The target is the Phage-Barnase-EndoU-ColicinE5/D-RelE like nuclease 4 domain-containing protein from Stomatobaculum.

Target sequence: MKISKKLATRVIVSCAKEYHNNLENRNLLIVFGSPSKPDFFETIFLPSNFLHLTGVGPVSDKIPSSNVFYQKAMNGILNSSDFTMAANGTTERKLSVLPWLTKVHFIAKMVGTYNPVQSMQYTEKLVGNTAGFLGFIFRNGFYIPNTALEEDIRNFSLYQPKKVLAIFRKPVDIGQYQELYYIAKGMDVNSIALPGNIKM

Starting minibinder: MSDEHNRKMFRFLLNFIDDMMDAIREDDDDPLDEDDEAELFELAMKLGRRVDMTPEQEAEFEAKVEELLEVVRRIRRRH

Predicted starting complex, target first:
Amino acid sequence: MKISKKLATRVIVSCAKEYHNNLENRNLLIVFGSPSKPDFFETIFLPSNFLHLTGVGPVSDKIPSSNVFYQKAMNGILNSSDFTMAANGTTERKLSVLPWLTKVHFIAKMVGTYNPVQSMQYTEKLVGNTAGFLGFIFRNGFYIPNTALEEDIRNFSLYQPKKVLAIFRKPVDIGQYQELYYIAKGMDVNSIALPGNIKM
Amino acid sequence: MSDEHNRKMFRFLLNFIDDMMDAIREDDDDPLDEDDEAELFELAMKLGRRVDMTPEQEAEFEAKVEELLEVVRRIRRRH
């Protein structure tokens, strides 16, 4: 699929506004595996993480940091001259899935462990489905999103991905997860053995 | 996929297209040309393929996409 720089600018602006509304400065607790013995990990979505999901290259004279990129995009003042598109169609593939990735609970069906033999940007945890995923890397006590791909999560996972059971959300400055952001079909949230060190 | 989940995905899809129309209206100094319009249509259709739509939802989605393309054409005609 071809996406011109002008169209890409509008897509990025729209995605930044959705990122702001849904993810920015929030933690997600992603609970996966078996209800009686679940696994989990905590994420954080920072303003500076947004650029890396788009696949664009910022023009350094105009965009000195990933935070400046996000602020321009979120405020609707990003120009097509502020960035470059990747040569091999990578940016277009990322932008065609990014709208859905700003609503993580729509796509977060499975959790995988990144298979390092894939020879792509290093990541650790994958969250997504057969049509696209986010990759996360551990930094400063949380998993941060560092990549977005329009690919089948099973092809990039070391083992068979595990089912997402529930996702809880909170603002980063609040200690307790008070919002049930996603619950898997047929799952009773009260039947999930939540980790004792996570405040609810 | 559950009917409630599908309805939420469908609503998000329409809201995202509304976000795109707003972005296009706000940045009307450099209008999208006919090639950009064709690319926008293909992108909208690709996003919509992720939603398992009823016939009624398909009709609503097609009308929303046509509204989006009309915004692009109106802005272009002014320039």

All structures here are computed rather than measured, so every effect on binding is a prediction too.

## Design 1: position 50

The mutation p.Arg50Gln shortens a residue in the binder's second helix that lies against target Trp100 and Ala131 and hydrogen-bonds to the Ala131 backbone. The modelled interaction gets weaker, so the starting design remains the running best. Gln50 keeps Trp100 and finds a hydrogen bond to target Asn129, but loses Ala131. A larger side chain probably covers this patch better.

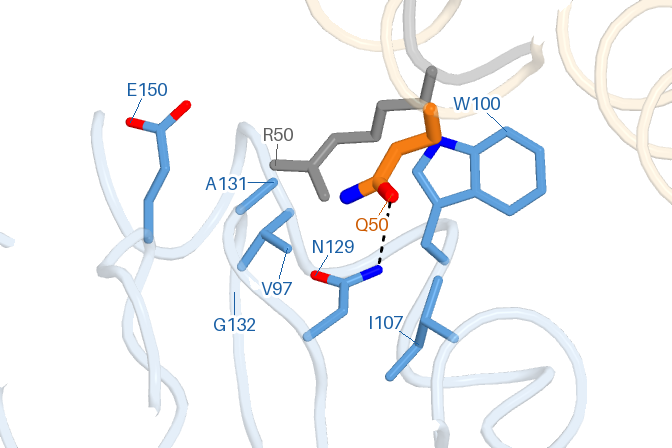
Binder p.Arg50Gln near target Trp100, Asn129 and Ala131, with the old side chain gray, the new one orange and target residues blue. Each close-up shows one of several predicted models, with close polar atoms joined by dashes; only those that persist from model to model count as bonds in the text.

## Design 2: positions 2, 27, 40 and 46

Next comes p.Ser2Ala/p.Asp27Asn/p.Leu40Phe/p.Lys46Leu. Binder Ser2 grazes target Lys185, Asp27 pairs with target Arg10, and Leu40 rests on target Leu7, while Lys46 meets target Met1, Ser96 and Glu150. The combination is predicted to be very damaging and is dropped. The salt bridges from positions 27 and 46 disappear, and Phe40 gains no new partner. Its ring may fit poorly against Leu7, but the effects cannot be separated.

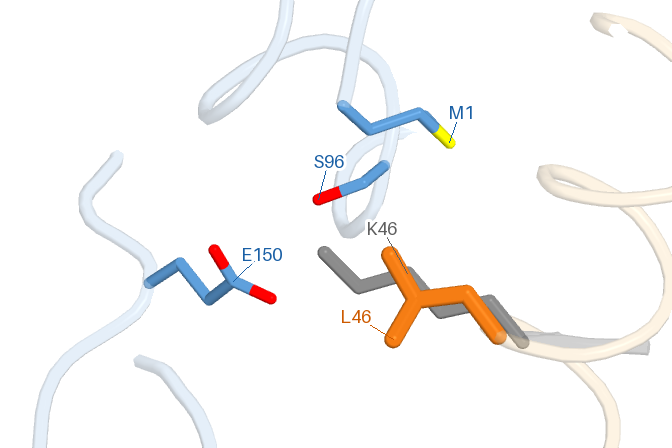
Binder p.Lys46Leu beside target Met1, Ser96 and Glu150.

## Design 3: position 23

In the binder's first helix, p.Ala23Ile enlarges a residue that touches only target Arg10. This is expected to help, and the design becomes the running best. Ile23 also reaches target Val13 and Ser14, a helical turn further along. The extra nonpolar packing likely outweighs the losses nearby, including the salt bridge from binder Glu26 to target Lys17.

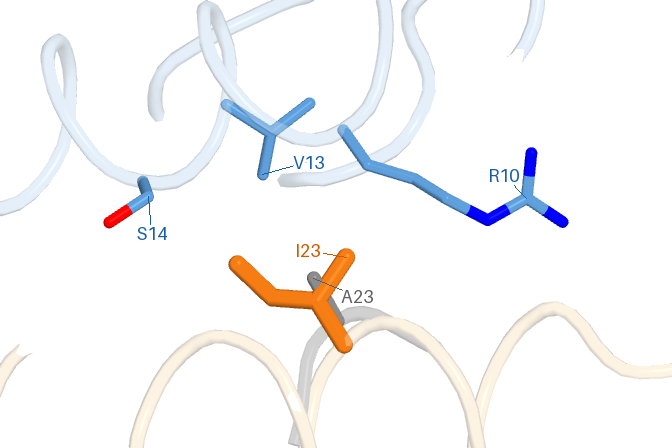
Binder p.Ala23Ile with target Arg10, Val13 and Ser14.

## Design 4: position 46

With p.Lys46Phe, a ring replaces the lysine that contacts target Met1, hydrogen-bonds to Ser96 and pairs with Glu150. The swap is predicted to be tolerated, but brings no clear gain and is not kept. Phe46 still lies against Met1 and Ser96 without the polar bonds, which suggests that the positive charge is dispensable here.

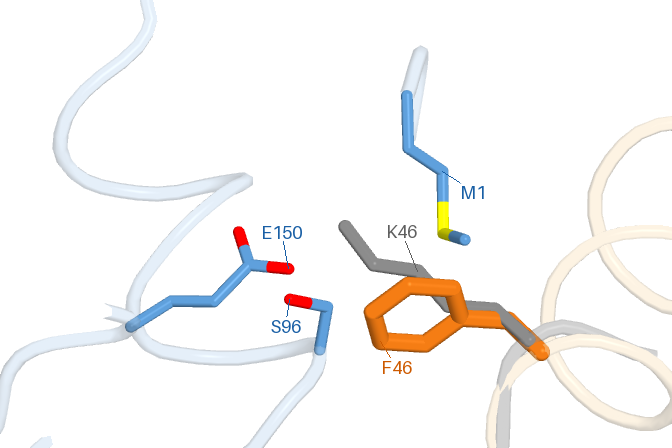
Binder p.Lys46Phe among target Met1, Ser96 and Glu150.

## Design 5: positions 12, 13, 27 and 32

The set p.Phe12Ser/p.Leu13Pro/p.Asp27Ser/p.Leu32Tyr alters the first helix and the loop after it. Binder Phe12 touches target Glu18, Pro99, Trp100, Lys103 and Phe106, and binder Leu13 shares Trp100. In the loop, Asp27 and Leu32 meet target Arg10, with Leu32 also on target Lys6. The modelled interaction gets much weaker, and the set is discarded. No reliable placement emerges, so contacts cannot explain it. Stripping hydrophobic cover from Trp100 and putting proline in a helix are both plausible causes.

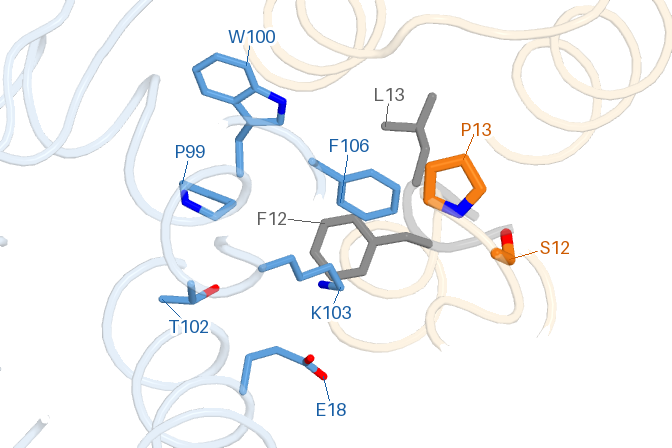
Binder p.Phe12Ser/p.Leu13Pro near target Pro99, Trp100, Lys103 and Phe106.

## Design 6: positions 9 and 43

In p.Met9Ile/p.Leu43Tyr, the outgoing methionine lies on target Trp100 and Phe106, and the leucine on target Met1 and Ser96. Predicted binding is essentially unchanged, and the running best stands. Ile9 keeps the same partners, while Tyr43 adds target Ile3, Val11 and Leu95, hydrogen-bonding to the Leu95 backbone. There seems to be room for a ring, though the added contacts bring this pair no net benefit.

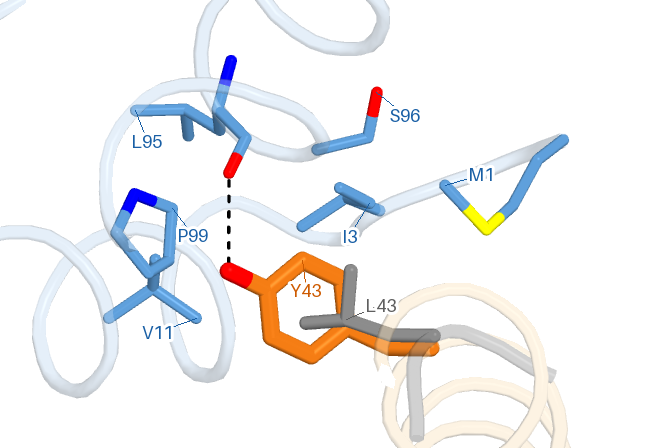
Binder p.Leu43Tyr with target Met1, Ile3, Val11, Leu95 and Ser96.

## Design 7: positions 13, 27, 42 and 43

Here the mutations are p.Leu13Tyr/p.Asp27Trp/p.Glu42Trp/p.Leu43Gly. Beforehand, Leu13 touches target Trp100, Asp27 pairs with target Arg10, and Glu42 and Leu43 share target Met1. Together they are expected to hurt badly, and none is retained. The binder's position becomes too uncertain to read contacts from. Glycine may loosen the second helix and leave a gap, while the new rings may crowd their neighbours.

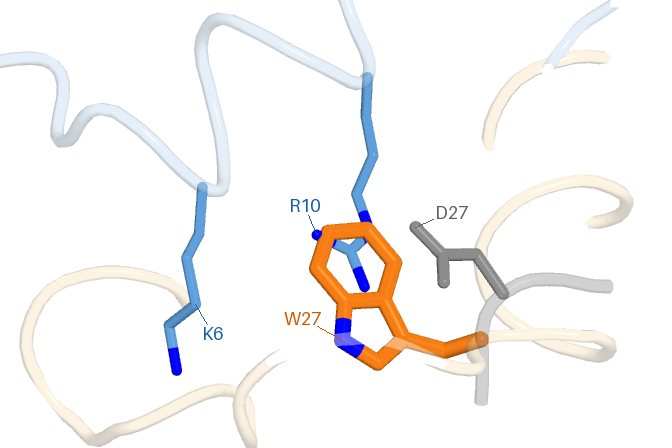
Binder p.Asp27Trp near target Lys6 and Arg10, with the variant superimposed on the earlier design's pose.

## Design 8: positions 12 and 16

The pair p.Phe12Val/p.Phe16Leu removes neighbouring rings from the first helix. Phe12 spans target Glu18, Pro99, Trp100, Lys103 and Phe106, and binder Phe16 sits on Pro99. The change is predicted to be damaging, so both rings stay. Val12 lets go of Glu18 and Pro99, while Leu16 touches Pro99 and Trp100. Shrinking both residues at once may leave Pro99 poorly covered, although neither mutation is tested alone.

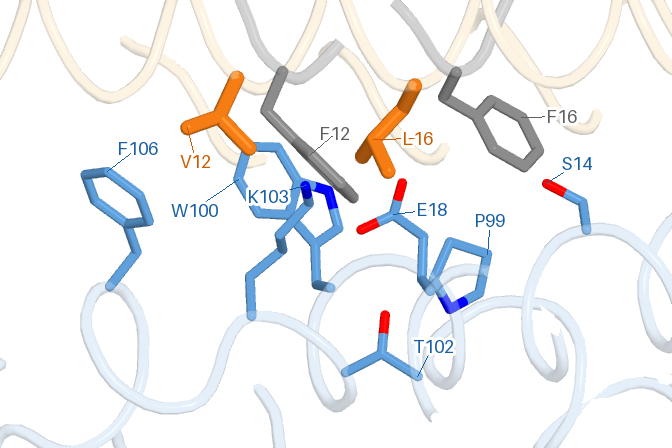
Binder p.Phe12Val/p.Phe16Leu beside target Glu18, Pro99, Trp100 and Phe106.

## Design 9: positions 19, 30, 33 and 43

This design carries p.Asp19Pro/p.Asp30Asn/p.Asp33Glu/p.Leu43Phe. Asp19 and Asp33 only brush target Ser14 and Lys6, respectively. Binder Asp30 forms a salt bridge with Lys6, and Leu43 touches target Met1 and Ser96. The modelled interaction weakens sharply, and the design is set aside. Glu33 takes over the Lys6 bridge and Phe43 reaches target Ile3, Leu7 and Val11, but binder Leu32 loses its contacts. Proline in the first helix and the lost charge at position 30 are the likelier liabilities.

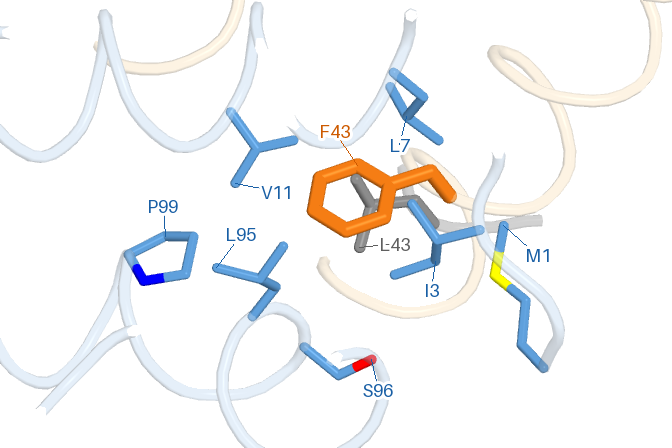
Binder p.Leu43Phe among target Met1, Ile3, Leu7 and Val11.

## Design 10: positions 27 and 39

Two acids become amides in p.Asp27Asn/p.Glu39Gln. Asp27 forms a salt bridge with target Arg10, while Glu39 lies along target Lys2, Ile3 and Ser4, hydrogen-bonding to the serine. The pair is predicted to be advantageous and joins Ile23 in the running best. Asn27 still touches Arg10, Gln39 keeps the bond to the Ser4 backbone, and binder Asp30 now pairs with Arg10 as well as target Lys6. Burying less charge while still satisfying Arg10 may be the benefit, though neither mutation can be credited alone.

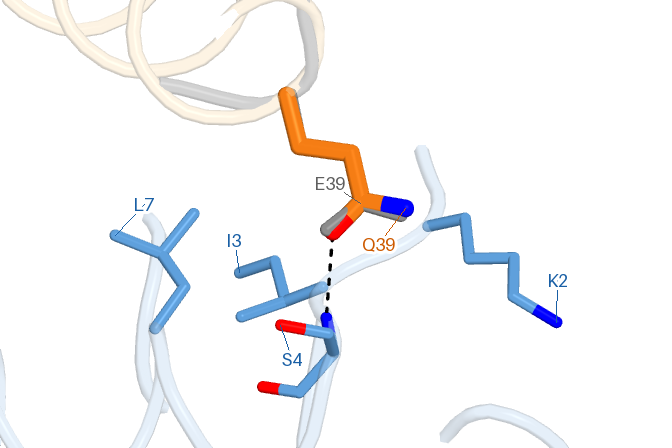
Binder p.Glu39Gln alongside target Lys2, Ile3, Ser4 and Leu7.

## Design 11: positions 32 and 39

With p.Leu32Phe/p.Gln39Tyr, rings replace the loop leucine on target Lys6 and the glutamine bonded to the backbone of target Ser4. This is expected to hurt severely and goes no further. The complex cannot be modelled with confidence, leaving the new contacts unknown. Perhaps the target's N-terminal segment has too little room for both rings.

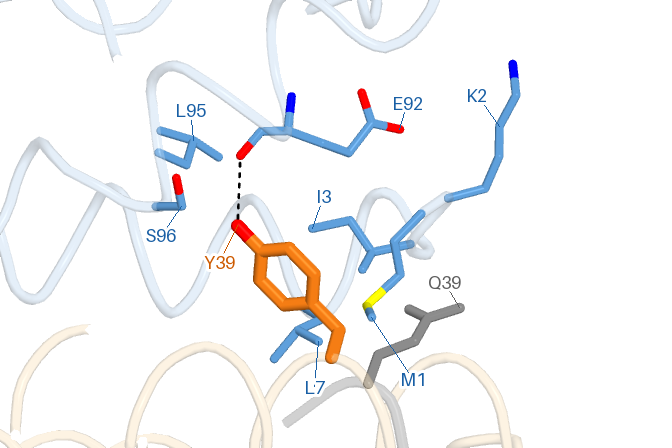
Binder p.Gln39Tyr near target Met1, Lys2, Ile3 and Leu7.

## Design 12: position 5

Near the binder's N-terminus, p.His5Asp replaces a histidine resting on target Phe106. The modelled interaction is about as strong as before, and His5 is retained. Asp5 leaves Phe106 and only skims target Lys109, so the histidine's contact at this edge probably contributes little.

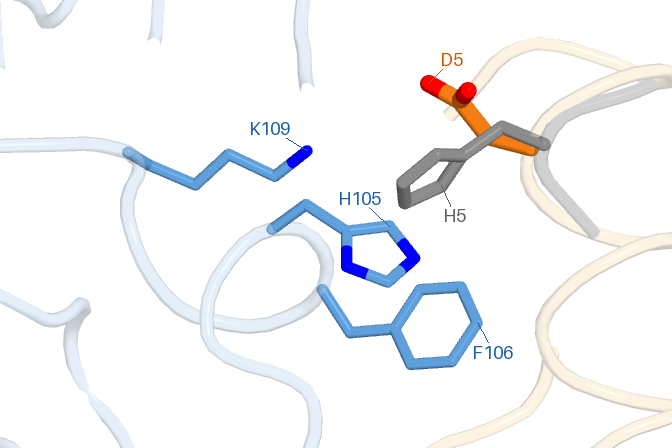
Binder p.His5Asp with target His105, Phe106 and Lys109.

## Design 13: position 50

The mutation p.Arg50Tyr revisits the arginine that covers target Trp100 and bonds to the backbone of target Ala131. Tyrosine is predicted to be tolerated, without displacing the running best. It loses the hydrogen bond but touches both residues and adds target Ile107. Set beside the glutamine result, this suggests that bulk matters more here than charge.

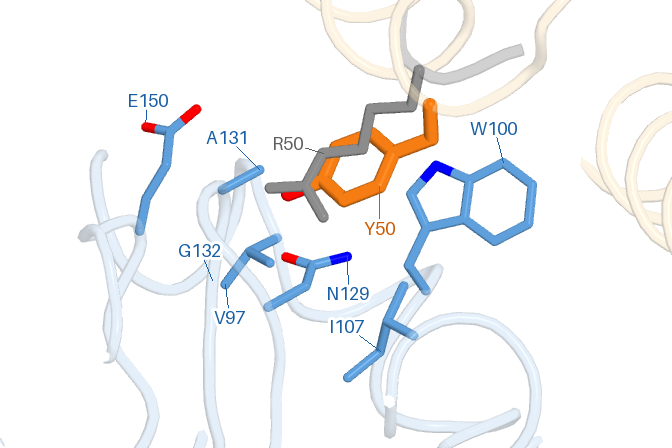
Binder p.Arg50Tyr beside target Trp100, Ile107 and Ala131.

## Design 14: positions 27 and 40

In p.Asn27Thr/p.Leu40Val, beta-branched residues replace the asparagine on target Arg10 and the leucine on target Leu7. The modelled interaction gets weaker, and neither is adopted. Thr27 hydrogen-bonds to Arg10 and Val40 still touches Leu7, but binder Asp30 loses its salt bridge to Arg10. That loss, or valine's shorter reach and lower helix propensity, could be responsible.

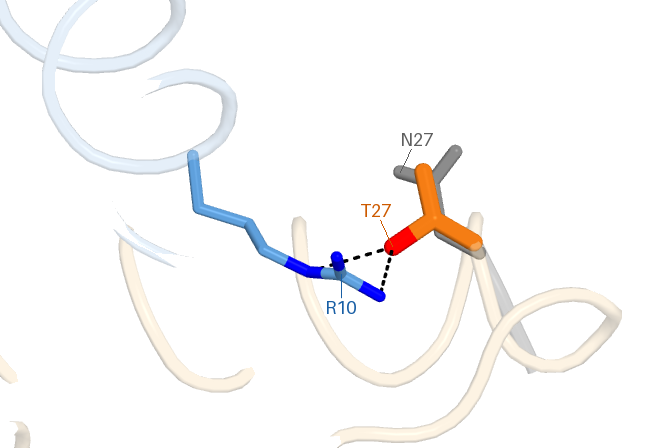
Binder p.Asn27Thr next to target Arg10.

## Design 15: positions 30 and 42

The pair p.Asp30Trp/p.Glu42Phe turns acids into aromatics. Asp30 bridges target Lys6 and Arg10, and Glu42 lies against target Met1. The predicted damage is large, so the running best holds. With no dependable model of the complex, the cause is uncertain, but tryptophan cannot offer those basic residues the countercharge that aspartate does.

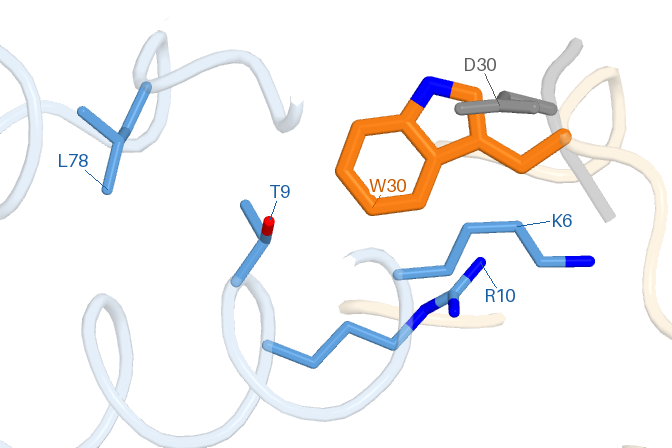
Binder p.Asp30Trp near target Lys6, Thr9, Arg10 and Leu78.

## Design 16: positions 12, 27, 42 and 50

The set p.Phe12Arg/p.Asn27Glu/p.Glu42Trp/p.Arg50Val ranges across the interface. Phe12 covers the patch around target Pro99 and Trp100, Asn27 touches target Arg10, Glu42 target Met1, and Arg50 target Trp100 and Ala131. It is expected to hurt greatly and is rejected. Arg12 holds only target Lys103 and Phe106, Val50 loses Ala131, and Trp42 stays on Met1. Glu27 takes the Arg10 salt bridge from binder Asp30. Thinner packing around Trp100 and a positive charge beside Lys103 may both contribute.

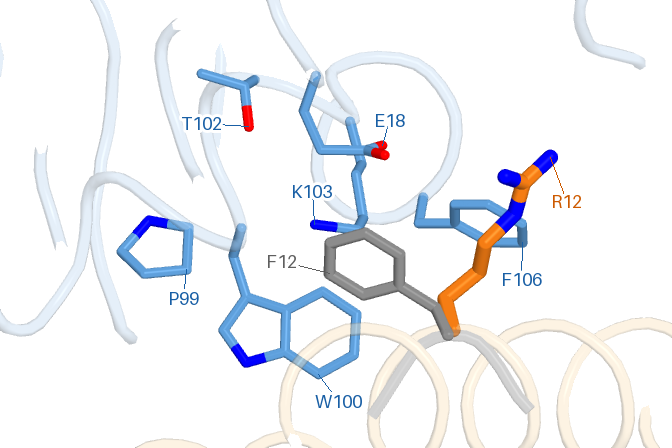
Binder p.Phe12Arg with target Pro99, Trp100, Lys103 and Phe106.

## Design 17: positions 12, 36, 46 and 47

In p.Phe12Ile/p.Asp36Glu/p.Lys46His/p.Leu47Met, the ring over target Pro99 and Trp100 changes along with three residues of the second helix. Of these, Asp36 hydrogen-bonds to target Ser4, Lys46 meets target Met1, Ser96 and Glu150, and Leu47 contacts target Pro99 and Trp100. The modelled interaction gets stronger, making this the running best.

Ile12 keeps Trp100 and target Lys103, while the longer Glu36 holds Ser4 and adds a salt bridge to target Lys6. His46 hydrogen-bonds to Glu150, and Met47 stretches across Ser96, Pro99 and Trp100. Better reach from the second helix may offset the smaller residue at position 12, but no single mutation is isolated.

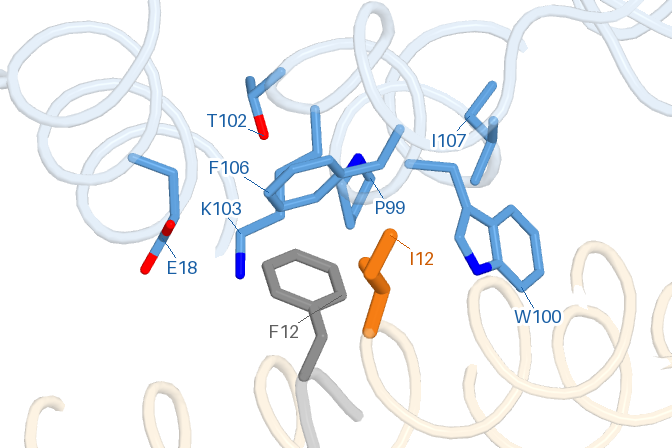
Binder p.Phe12Ile among target Pro99, Trp100, Lys103 and Phe106.

## What this target wants

Design 17 is the overall best and is predicted to bind far better than the start. It carries p.Phe12Ile/p.Ala23Ile/p.Asp27Asn/p.Asp36Glu/p.Glu39Gln/p.Lys46His/p.Leu47Met.

Final sequence: MSDEHNRKMFRILLNFIDDMMDIIRENDDDPLDEDEEAQLFELAMHMGRRVDMTPEQEAEFEAKVEELLEVVRRIRRRH

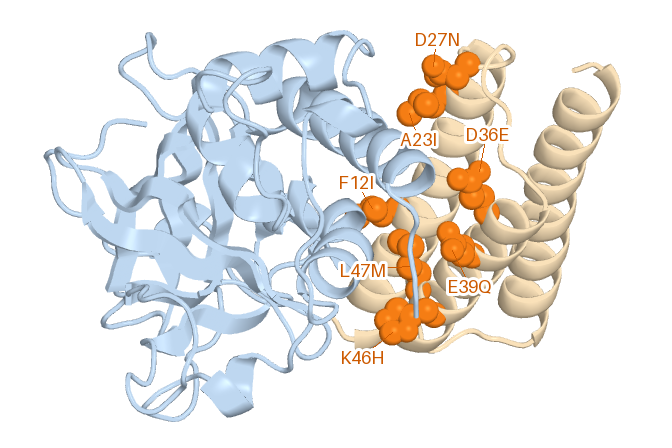
The whole final complex, with the target pale blue, the binder pale orange and side chains that differ from the start as orange spheres.

The predictions favor hydrophobic cover over target Pro99 and Trp100, supplied by binder Met9, Ile12 or Phe12, Leu13, Phe16 and Met47, with a large residue such as arginine or tyrosine at 50. Along the target helix running through Leu7 and Ser14, the best model uses binder Met20, Leu40 and Ile23. That isoleucine is the only gain traced to a single mutation.

Around target Ser4, Lys6 and Arg10, the predictions favor acids at binder positions 30 and 36 and neutral amides at 27 and 39, though the evidence comes from combined mutations. Binder positions 5 and 46 appear more permissive, as do 9 and 43 when changed together to isoleucine and tyrosine.

The models disfavor glutamine at 50. They also disfavor combinations that put proline or glycine in the helices, serine or arginine at 12, smaller residues at both 12 and 16, phenylalanine or valine at 40, or aromatic rings at 27, 30, 32 or 39.